The starting design is an antibody Fv that sits against a DUF5659 domain-containing protein from Bacteria candidate phyla, using CDR-H3 of its heavy chain (HC) and all three CDRs of its light chain (LC).

Target: MTITMKQQELNTDYYLTSDLAIATALSLWQPIEEINKSNPRKAVFVFKKNKQLNELVEAYFRNELTVSPQTYFNQLRTIKSRLYSEDQT

Starting design: VH: QVQLRESGPGLVKPSQTLSLTCTVSGDSITGGNLYWNWIRQRPGRGLEWIGYIHYSGDTFYNPSLRSRIAISLETAKNQLSLRLSSVSAADTAIYYCARGYTERYYVPLYAPLDFWGQGTLVTVSS VL: DIQMTQSPSSLSASVGDRVTITCRASHNIYDALNWYQQKPGKAPKLLIYARNNLQSGVPSRFSGSGSRTDFTLTISSLQPEDFAAYYCQQVFGHNRTFGQGTRLEIK

Here is the predicted structure of the unmutated complex.
């Protein structure tokens, strides 16, 4: 039996993702704490973990998270602007 | 039970290419949440990460060695390989392969090296 | 590139002692730090992943703490089998940098 790390057993303060789609969705409920660009060619979106964030992530991967199309599109546009800005930290 | 075993020549001459193979048994190398790493340890020194490869073909290399490294997978043989070109005495080390595992909800940022090969010594000498 | 600085480089301690080893990152790596133990002539062994998550089979006297740039590995009551080298590794960046190591020796 292969030993694996289970998501619910990780005691971490942050949820980190490079996936723009989930980061946009999560940001409709929870602020992006930071967009970290220290990795070449792959920005990392940083969220502080809490119960709601964990539930949103689970819902996203179960394909159960629903959002307004206009709200999602506007947020995606905002995040892309932050991602490619020279002021982005 | 997952096991990794490094193999290759123990002696390589300067300016040649160091070529190592890691054979994985007890699991397939094609898992989407598996990252296959090479690490080395020079005599009396600490661990140095060389690079990793993912089943999709994505590779990432240590910047200090990047121009000299090639890591590849041979899925039919359940093997990964390391080629390090233009070696010198500074490349004398024990070379390890290791499996990195990442949880599906996280970027490969939490890919701890949970299984290691026993290591193989490569000496670079005239 | 993210640099990792471990301290101390070497440490002498007695069985039963509480031992702490620190690791400092040059950049914020959040919780993305792993700890490994290496005994002479052996491959490294994973102890702790993602800052403070204990690998299966590792004794509970080992623990990890910290966040962002400052991290600590603690052995609450040192045992004879704990004399080894210890390495942190940041796994936030693609360049998965190890600290230079800490040698824990018997006093």
């Amino acid at each position: 039996m292969t030993i694996t790390m289970k998501q619910q057993e990780l005691n971490t303060d942050y949820y980190l993702t490079s996936d723009l789609a989930i980061a946009t969705a999560l940001s409709l409920w929870q602020p992006i704490e930071e967009i970290n660009k220290s990795n070449p060619r792959k920005a990392v979106f940083v969220f502080k973990k809490n119960k709601q964030l964990n539930e949103l992530v689970e819902a996203y991967f179960r394909n159960e998270l629903t959002v307004s199309p206009q709200t999602y599109f506007n947020q995606l546009r905002t995040i892309k602007s932050r991602l490619y800005s020279e002021d982005q930290t | 039970q997952v096991q990794l075993r490094e193999s290759g020549p123990g002696l390589v001459k300067p300016s040649q290419t160091l070529s190592l193979t890691c054979t994985v048994s007890g699991d397939s190398i094609t898992g989407g949440n598996l990252y296959w790493n090479w690490i080395r340890q020079r005599p009396g020194r600490g661990l140095e990460w060389i690079g990793y490869i993912h089943y999709s073909g994505d590779t990432f290399y240590n910047p200090s060695l990047r121009s000299r490294i090639a890591i590849s997978l041979e899925t039919a043989k359940n093997q990964l390989s390391l080629r390090l070109s233009s070696v010198s005495a500074a490349d004398t080390a024990i070379y390890y392969c290791a499996r990195g595992y990442t949880e599906r909800y996280y970027v490969p940022l939490y890919a701890p090296l949970d299984f290691w090969g026993q290591g193989t010594l490569v000496t670079v000498s005239s | 590139d993210i640099q990792m600085t471990q301290s101390p480089s070497s440490l002498s301690a007695s069985v039963g002692d509480r031992v702490t080893i620190t690791c400092r990152a040059s950049h914020n790596i959040y919780d993305a730090l792993n700890w490994y133990q290496q005994k002479p002539g052996k491959a490294p062994k994973l102890l702790i992943y993602a800052r403070n998550n204990l690998q299966s089979g590792v004794p509970s006297r080992f623990s990890g703490s910290g966040s962002r740039t400052d991290f600590t590995l603690t052995i609450s009551s040192l045992q004879p089998e704990d004399f080894a080298a210890y390495y942190c590794q940041q796994v936030f960046g693609h360049n998965r940098t190890f600290g230079q190591g800490t040698r824990l020796e018997i006093k």

Numbering is sequential along each chain. CDR-H3 reaches from the target's N-terminal segment to its strand residue Leu16 and helix residue Phe61. The LC meets the target loop around Asp13 and the strands bearing Tyr14, Glu34 and Asn36. All structures and binding effects here come from computation, not measurement.

## Variant 1

Q: HC Tyr101 rests against target Met5, and HC Tyr110 against target Leu16. What follows from HC Tyr101→Asn and HC Tyr110→Glu, both in CDR-H3?

A: Predicted binding is weaker, so the start remains the working design. The variant cannot be placed reliably, but small or charged polar groups probably suit these hydrophobic partners less than rings do.

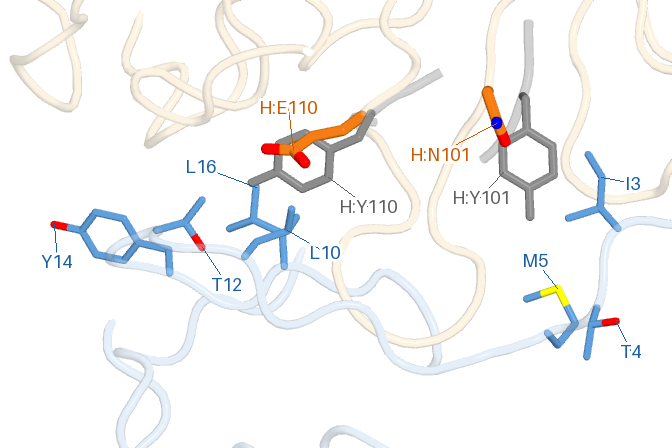
HC Tyr101→Asn and HC Tyr110→Glu near target Met5 and Leu16, with old side chains gray, new ones orange and target residues blue. Dashes in these pictures mark polar contacts in a single prediction; the description keeps to bonds found in a majority of the models.

## Variant 2

Q: In CDR-L1, LC Asn28 has no stable contact, while LC Asp31 hydrogen-bonds to the backbone of target Asp13 and Tyr14, close to Asp13's like charge. How do LC Asn28→Leu and LC Asp31→Thr fare?

A: They are predicted to weaken binding greatly and are dropped. The pose is uncertain, but losing the backbone bonds may outweigh any relief of repulsion.

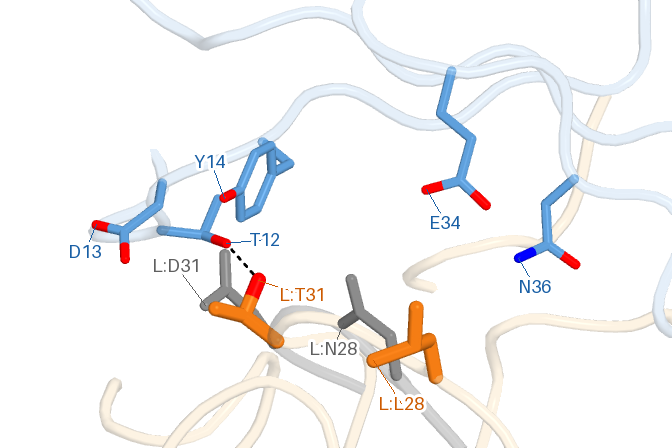
LC Asn28→Leu and LC Asp31→Thr with target Asp13, Tyr14 and Glu34.

## Variant 3

Q: HC Tyr101 touches target Met5. LC Tyr30 lies against target Tyr14, Leu16 and Val46 and hydrogen-bonds to Glu34 and Asn36. What do HC Tyr101→His and LC Tyr30→Gln do?

A: The calculation disfavors the pair, and neither is kept. No dependable pose emerges. Glutamine can hydrogen-bond but presumably cannot replace the ring's packing.

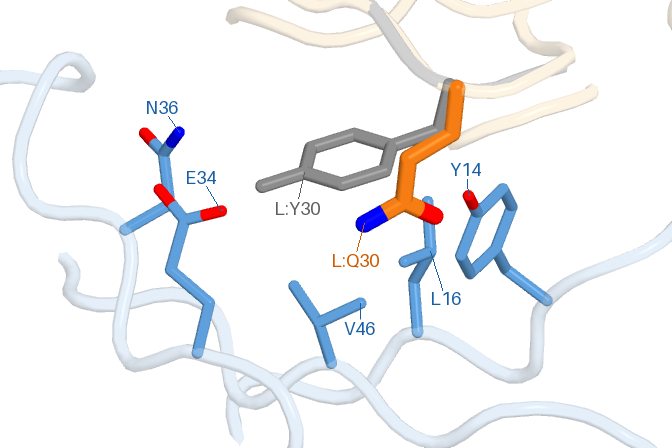
LC Tyr30→Gln, laid onto the earlier pose, with target Tyr14, Leu16 and Glu34.

## Variant 4

Q: HC Tyr105 touches target Gln7 and Phe61, and its backbone bonds to target Tyr15. LC Asp31 holds the target backbone. What about HC Tyr105→Leu with LC Asp31→Phe?

A: Predicted binding is much weaker, and both are discarded. The geometry is unresolved, though a bulky ring lacking polar atoms seems ill suited to aspartate's site.

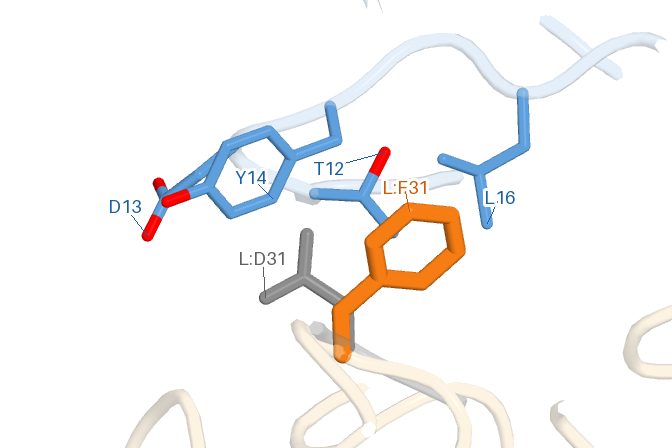
LC Asp31→Phe, laid onto the earlier pose, with target Thr12, Asp13 and Tyr14.

## Variant 5

Q: At the same sites, beside target Phe61 and Asp13 respectively, how do HC Tyr105→His and LC Asp31→Leu compare with the working design?

A: They are expected to reduce affinity sharply and are dropped, again without a trustworthy pose. Each large loss so far removes LC Asp31, suggesting that its hydrogen bonds matter, although it never changes alone.

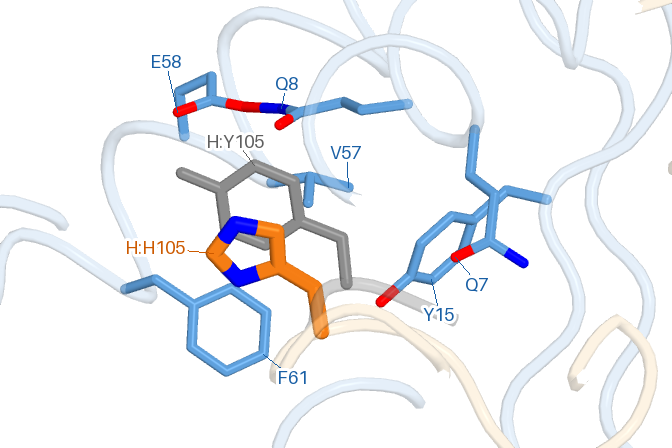
HC Tyr105→His with target Gln7, Tyr15 and Phe61.

## Variant 6

Q: HC Tyr105 meets target Gln7 and Phe61, and LC His94 in CDR-L3 meets target Asn39 and Lys42. What comes of HC Tyr105→Arg and LC His94→Tyr?

A: The modelled interface improves, and both enter the working design. The arginine keeps the contacts with target Tyr15 and Phe61 and adds a salt bridge to Glu58, while the tyrosine touches target Asn39. Charge pairing may help, but either edit could be responsible.

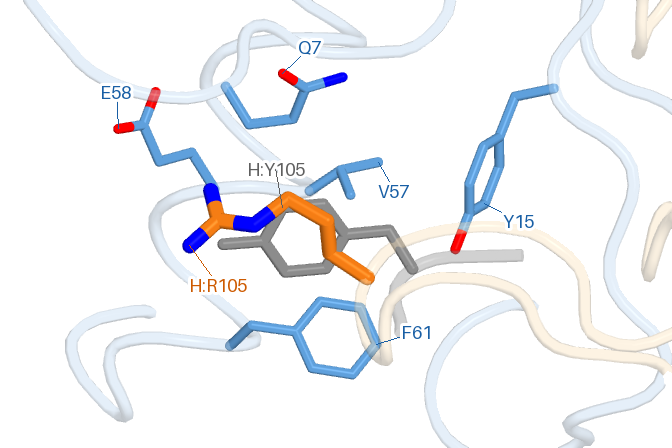
HC Tyr105→Arg with target Tyr15, Glu58 and Phe61.

## Variant 7

Q: HC Arg105 engages target Tyr15, Glu58 and Phe61. HC Tyr106 touches target Glu9 and Leu10, bonding to the latter's backbone. What do HC Arg105→Pro and HC Tyr106→Trp do?

A: They are predicted to weaken binding and are set aside. Proline makes no lasting contact, and tryptophan takes over the site by target Tyr15 and Phe61. Proline, rigid and lacking an amide hydrogen, plausibly shifts the loop.

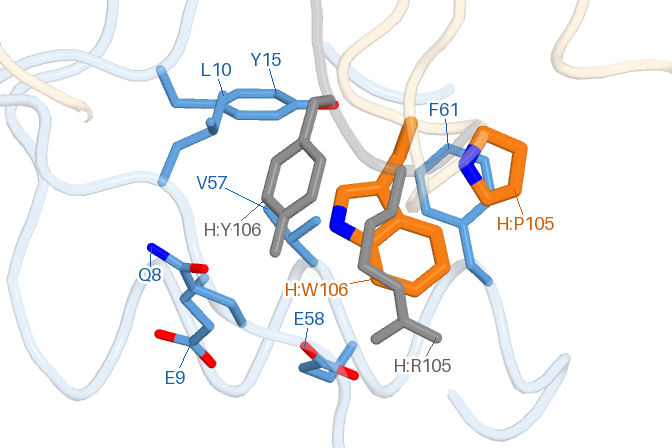
HC Arg105→Pro and HC Tyr106→Trp with target Leu10, Tyr15 and Phe61.

## Variant 8

Q: HC Tyr106 and HC Tyr110 both touch target Leu10, and the latter also reaches target Leu16. How do HC Tyr106→Glu and HC Tyr110→Trp fare?

A: The modelled interface deteriorates, so neither stays. Tryptophan keeps both leucine contacts, but glutamate moves to target Tyr15, and HC Arg105 loses its backbone bond and salt bridge. A carboxylate is probably a poor partner for target Leu10.

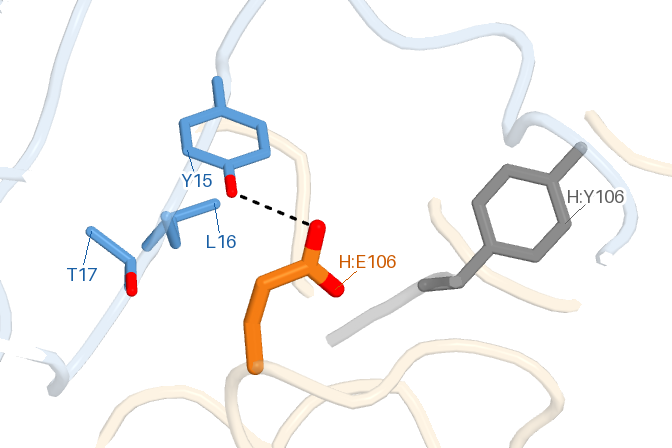
HC Tyr106→Glu with target Tyr15, Leu16 and Thr17, the old binder laid onto the new pose.

## Variant 9

Q: HC Pro108 has no regular partner, and HC Leu109 touches target Val44. What follows from HC Pro108→Leu and HC Leu109→Phe?

A: Predicted binding is stronger, and both are carried forward. Phenylalanine spans target Leu16, Thr17, Lys42 and Val44, likely covering the strand surface more fully. HC Leu108 finds no partner, though it could alter the loop's shape.

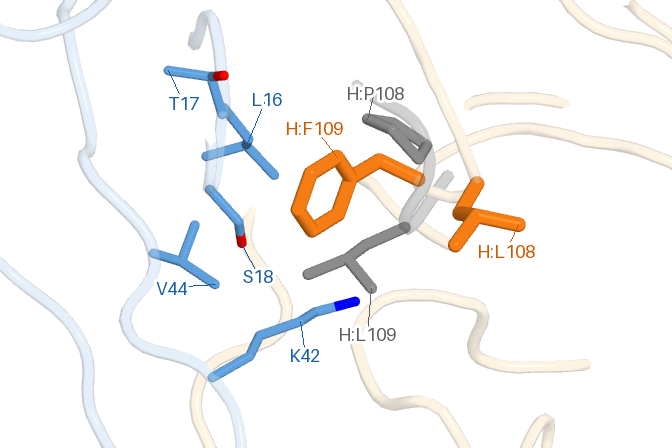
HC Pro108→Leu and HC Leu109→Phe with target Leu16, Thr17 and Val44.

## Variant 10

Q: HC Arg104 lies against target Phe61 and bonds to its backbone, while LC Asn28 only grazes target Glu34 and Asn36. What about HC Arg104→Thr with LC Asn28→Arg?

A: The pair is expected to reduce affinity and is dropped. The new arginine forms a salt bridge with target Glu34, but LC Tyr30 loses its packing there, and threonine scarcely reaches target Phe61. The bridge apparently cannot repay those losses.

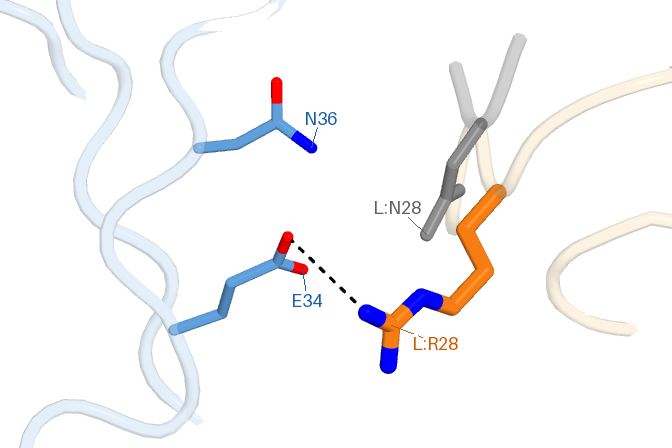
LC Asn28→Arg with target Glu34 and Asn36.

## Variant 11

Q: HC Arg105 pairs with target Glu58, and HC Phe109 covers the patch around target Leu16 and Val44. What do the reversions HC Arg105→Tyr and HC Phe109→Leu do?

A: They are disfavored by the calculation, and the working design stands. Tyrosine retains the helix packing without the salt bridge, and leucine touches only target Leu16. Reduced strand coverage may contribute, though the effects are not separated.

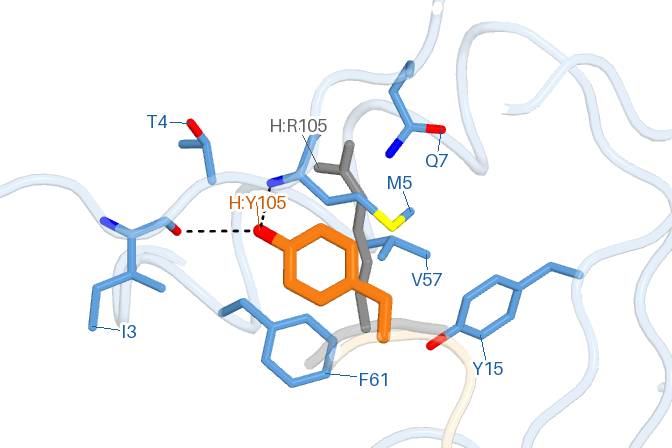
HC Arg105→Tyr with target Met5, Tyr15 and Phe61.

## Variant 12

Q: Neither HC Gly31 in CDR-H1 nor HC Val107 in CDR-H3 now contacts the target consistently. How do HC Gly31→Ser and HC Val107→Tyr fare?

A: They are expected to enhance affinity, and both are adopted. Tyrosine hydrogen-bonds to target Thr17 and lies against Thr17 and Asp19, while HC Tyr110 gains a bond to the backbone of target Tyr14. A longer, polar-tipped side chain seems to suit this polar patch. Serine makes no stable contact but could act indirectly.

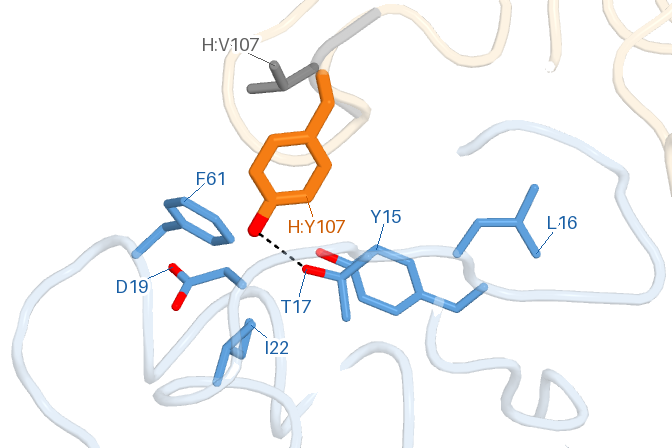
HC Val107→Tyr with target Thr17 and Asp19.

## Variant 13

Q: HC Tyr106 touches target Leu10 and bonds to its backbone. LC Phe92 covers target Leu16, Asn36 and Val44. What comes of HC Tyr106→Phe and LC Phe92→Met?

A: Predicted binding is weaker, and neither is kept. The bond to target Leu10 disappears. Methionine gains a backbone bond to target Lys42 but leaves Leu16, and LC Arg96 ends up near that lysine's like charge. Lost packing and repulsion may both contribute.

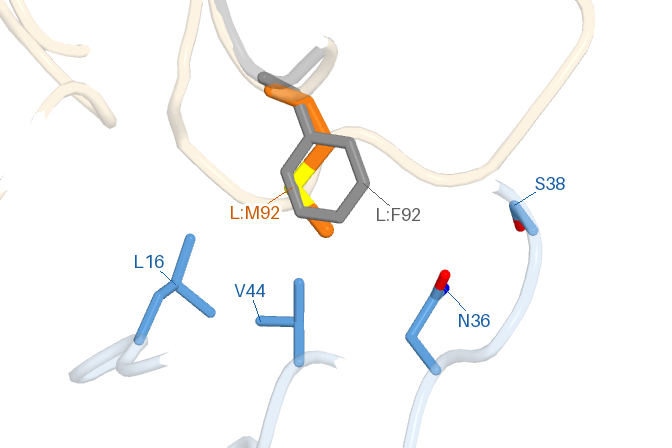
LC Phe92→Met with target Leu16, Asn36 and Val44.

## Variant 14

Q: HC Arg105 now bonds to target Gln8 and Tyr15 and touches Val57 and Phe61. Framework residue LC Tyr49 touches target Leu10. What do HC Arg105→Gln and LC Tyr49→Gln do?

A: Predicted binding is about the same, so the working design stays. HC Gln105 preserves the backbone bond to target Tyr15 and contact with Phe61, and LC Gln49 still reaches target Leu10. Positive charge at HC position 105 therefore appears dispensable here.

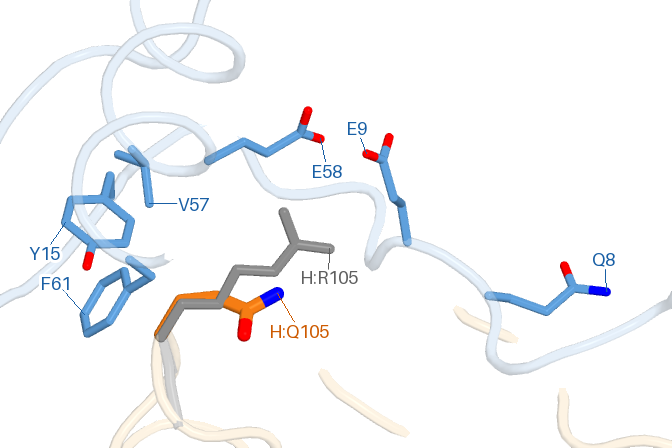
HC Arg105→Gln with target Tyr15, Glu58 and Phe61.

## Variant 15

Q: HC Tyr106 engages target Leu10, while HC Pro112 now lacks a consistent partner. What follows from HC Tyr106→Trp and HC Pro112→Tyr?

A: Expected affinity is essentially unchanged, and neither is adopted. Tryptophan covers target Leu10 without the hydrogen bond, HC Tyr112 stays unengaged, and HC Tyr107 gains contacts with target Asp19 and Phe61. This tolerance suggests that proline is the greater problem in variant 7.

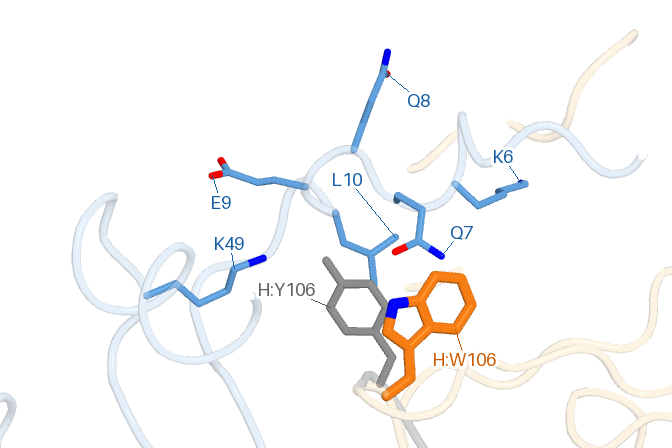
HC Tyr106→Trp with target Gln8, Glu9 and Leu10.

## Variant 16

Q: HC Tyr106 lies on target Leu10, and HC Tyr107 on target Thr17 and Asp19. How do HC Tyr106→Asn and HC Tyr107→Asn fare?

A: The modelled interface deteriorates severely, and both are discarded. HC Asn107 bonds to the backbone of target Leu16, but HC Asn106 disengages, and HC Arg105 loses target Tyr15, Val57 and Phe61. The rings probably help seat this whole stretch of loop.

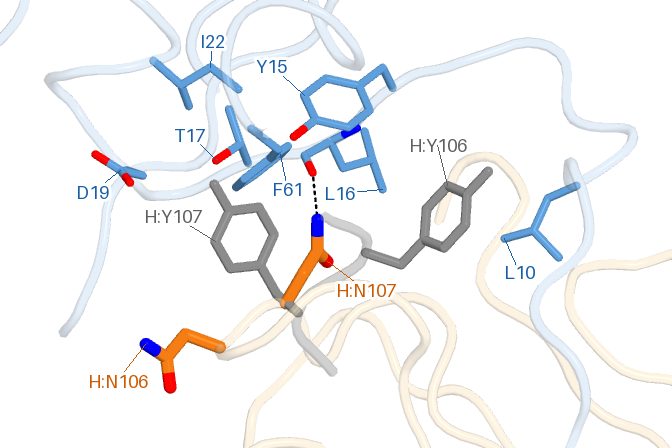
HC Tyr106→Asn and HC Tyr107→Asn with target Leu10, Leu16 and Thr17.

## Variant 17

Q: HC Thr102 makes no lasting contact. LC Tyr30 covers target Tyr14, Leu16 and Val46 and bonds to Glu34 and Asn36. What about HC Thr102→Asp with LC Tyr30→Lys?

A: They are predicted to weaken binding greatly and are dropped. Aspartate finds no partner. Lysine forms a salt bridge with target Glu34 but gives up Leu16 and Asn36. As in variant 3, a flexible polar side chain seems unable to match tyrosine's combined packing and hydrogen bonding.

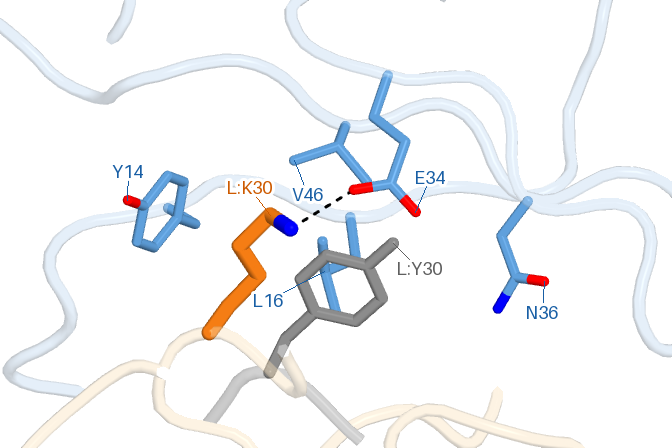
LC Tyr30→Lys with target Leu16, Glu34 and Asn36.

## The final design

Variant 12 is the best overall, with much stronger predicted binding than the start. It carries HC Gly31→Ser, HC Tyr105→Arg, HC Val107→Tyr, HC Pro108→Leu, HC Leu109→Phe and LC His94→Tyr, and its interface is modelled with confidence.

Final design: VH: QVQLRESGPGLVKPSQTLSLTCTVSGDSITSGNLYWNWIRQRPGRGLEWIGYIHYSGDTFYNPSLRSRIAISLETAKNQLSLRLSSVSAADTAIYYCARGYTERRYYLFYAPLDFWGQGTLVTVSS VL: DIQMTQSPSSLSASVGDRVTITCRASHNIYDALNWYQQKPGKAPKLLIYARNNLQSGVPSRFSGSGSRTDFTLTISSLQPEDFAAYYCQQVFGYNRTFGQGTRLEIK

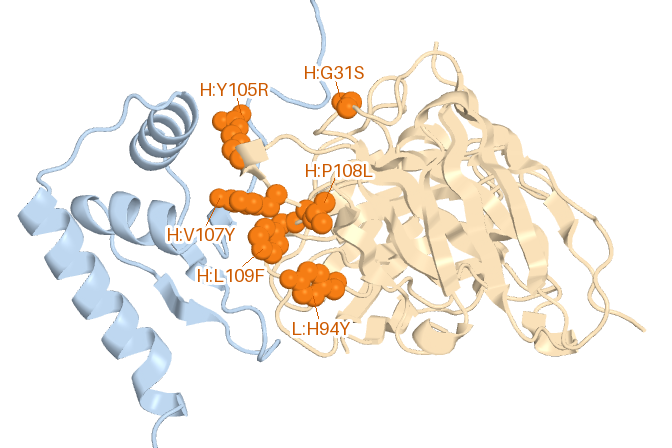
The final complex, with the target pale blue, the binder pale orange and side chains that differ from the start as orange spheres.

## What this target wants

Because the edits come in pairs, single-position preferences are inferences. In CDR-H3, the predictions favor aromatic side chains: tyrosine or tryptophan at HC 106 against target Leu10, HC Tyr107 at target Thr17 and Asp19, and HC Phe109 over target Leu16 and Val44. They also support keeping HC Arg104 and HC Tyr110. HC 105 accepts arginine or glutamine, which reach target Phe61 while the backbone bonds to Tyr15.

On the LC, the predictions favor Tyr30 and Phe92 against the target's strands, and Asp31 against its backbone despite the nearby like charge. They disfavor hydrophobic residues or threonine at LC 31, proline at HC 105, small or acidic replacements for the CDR-H3 rings, and salt bridges to target Glu34 gained at the cost of packing.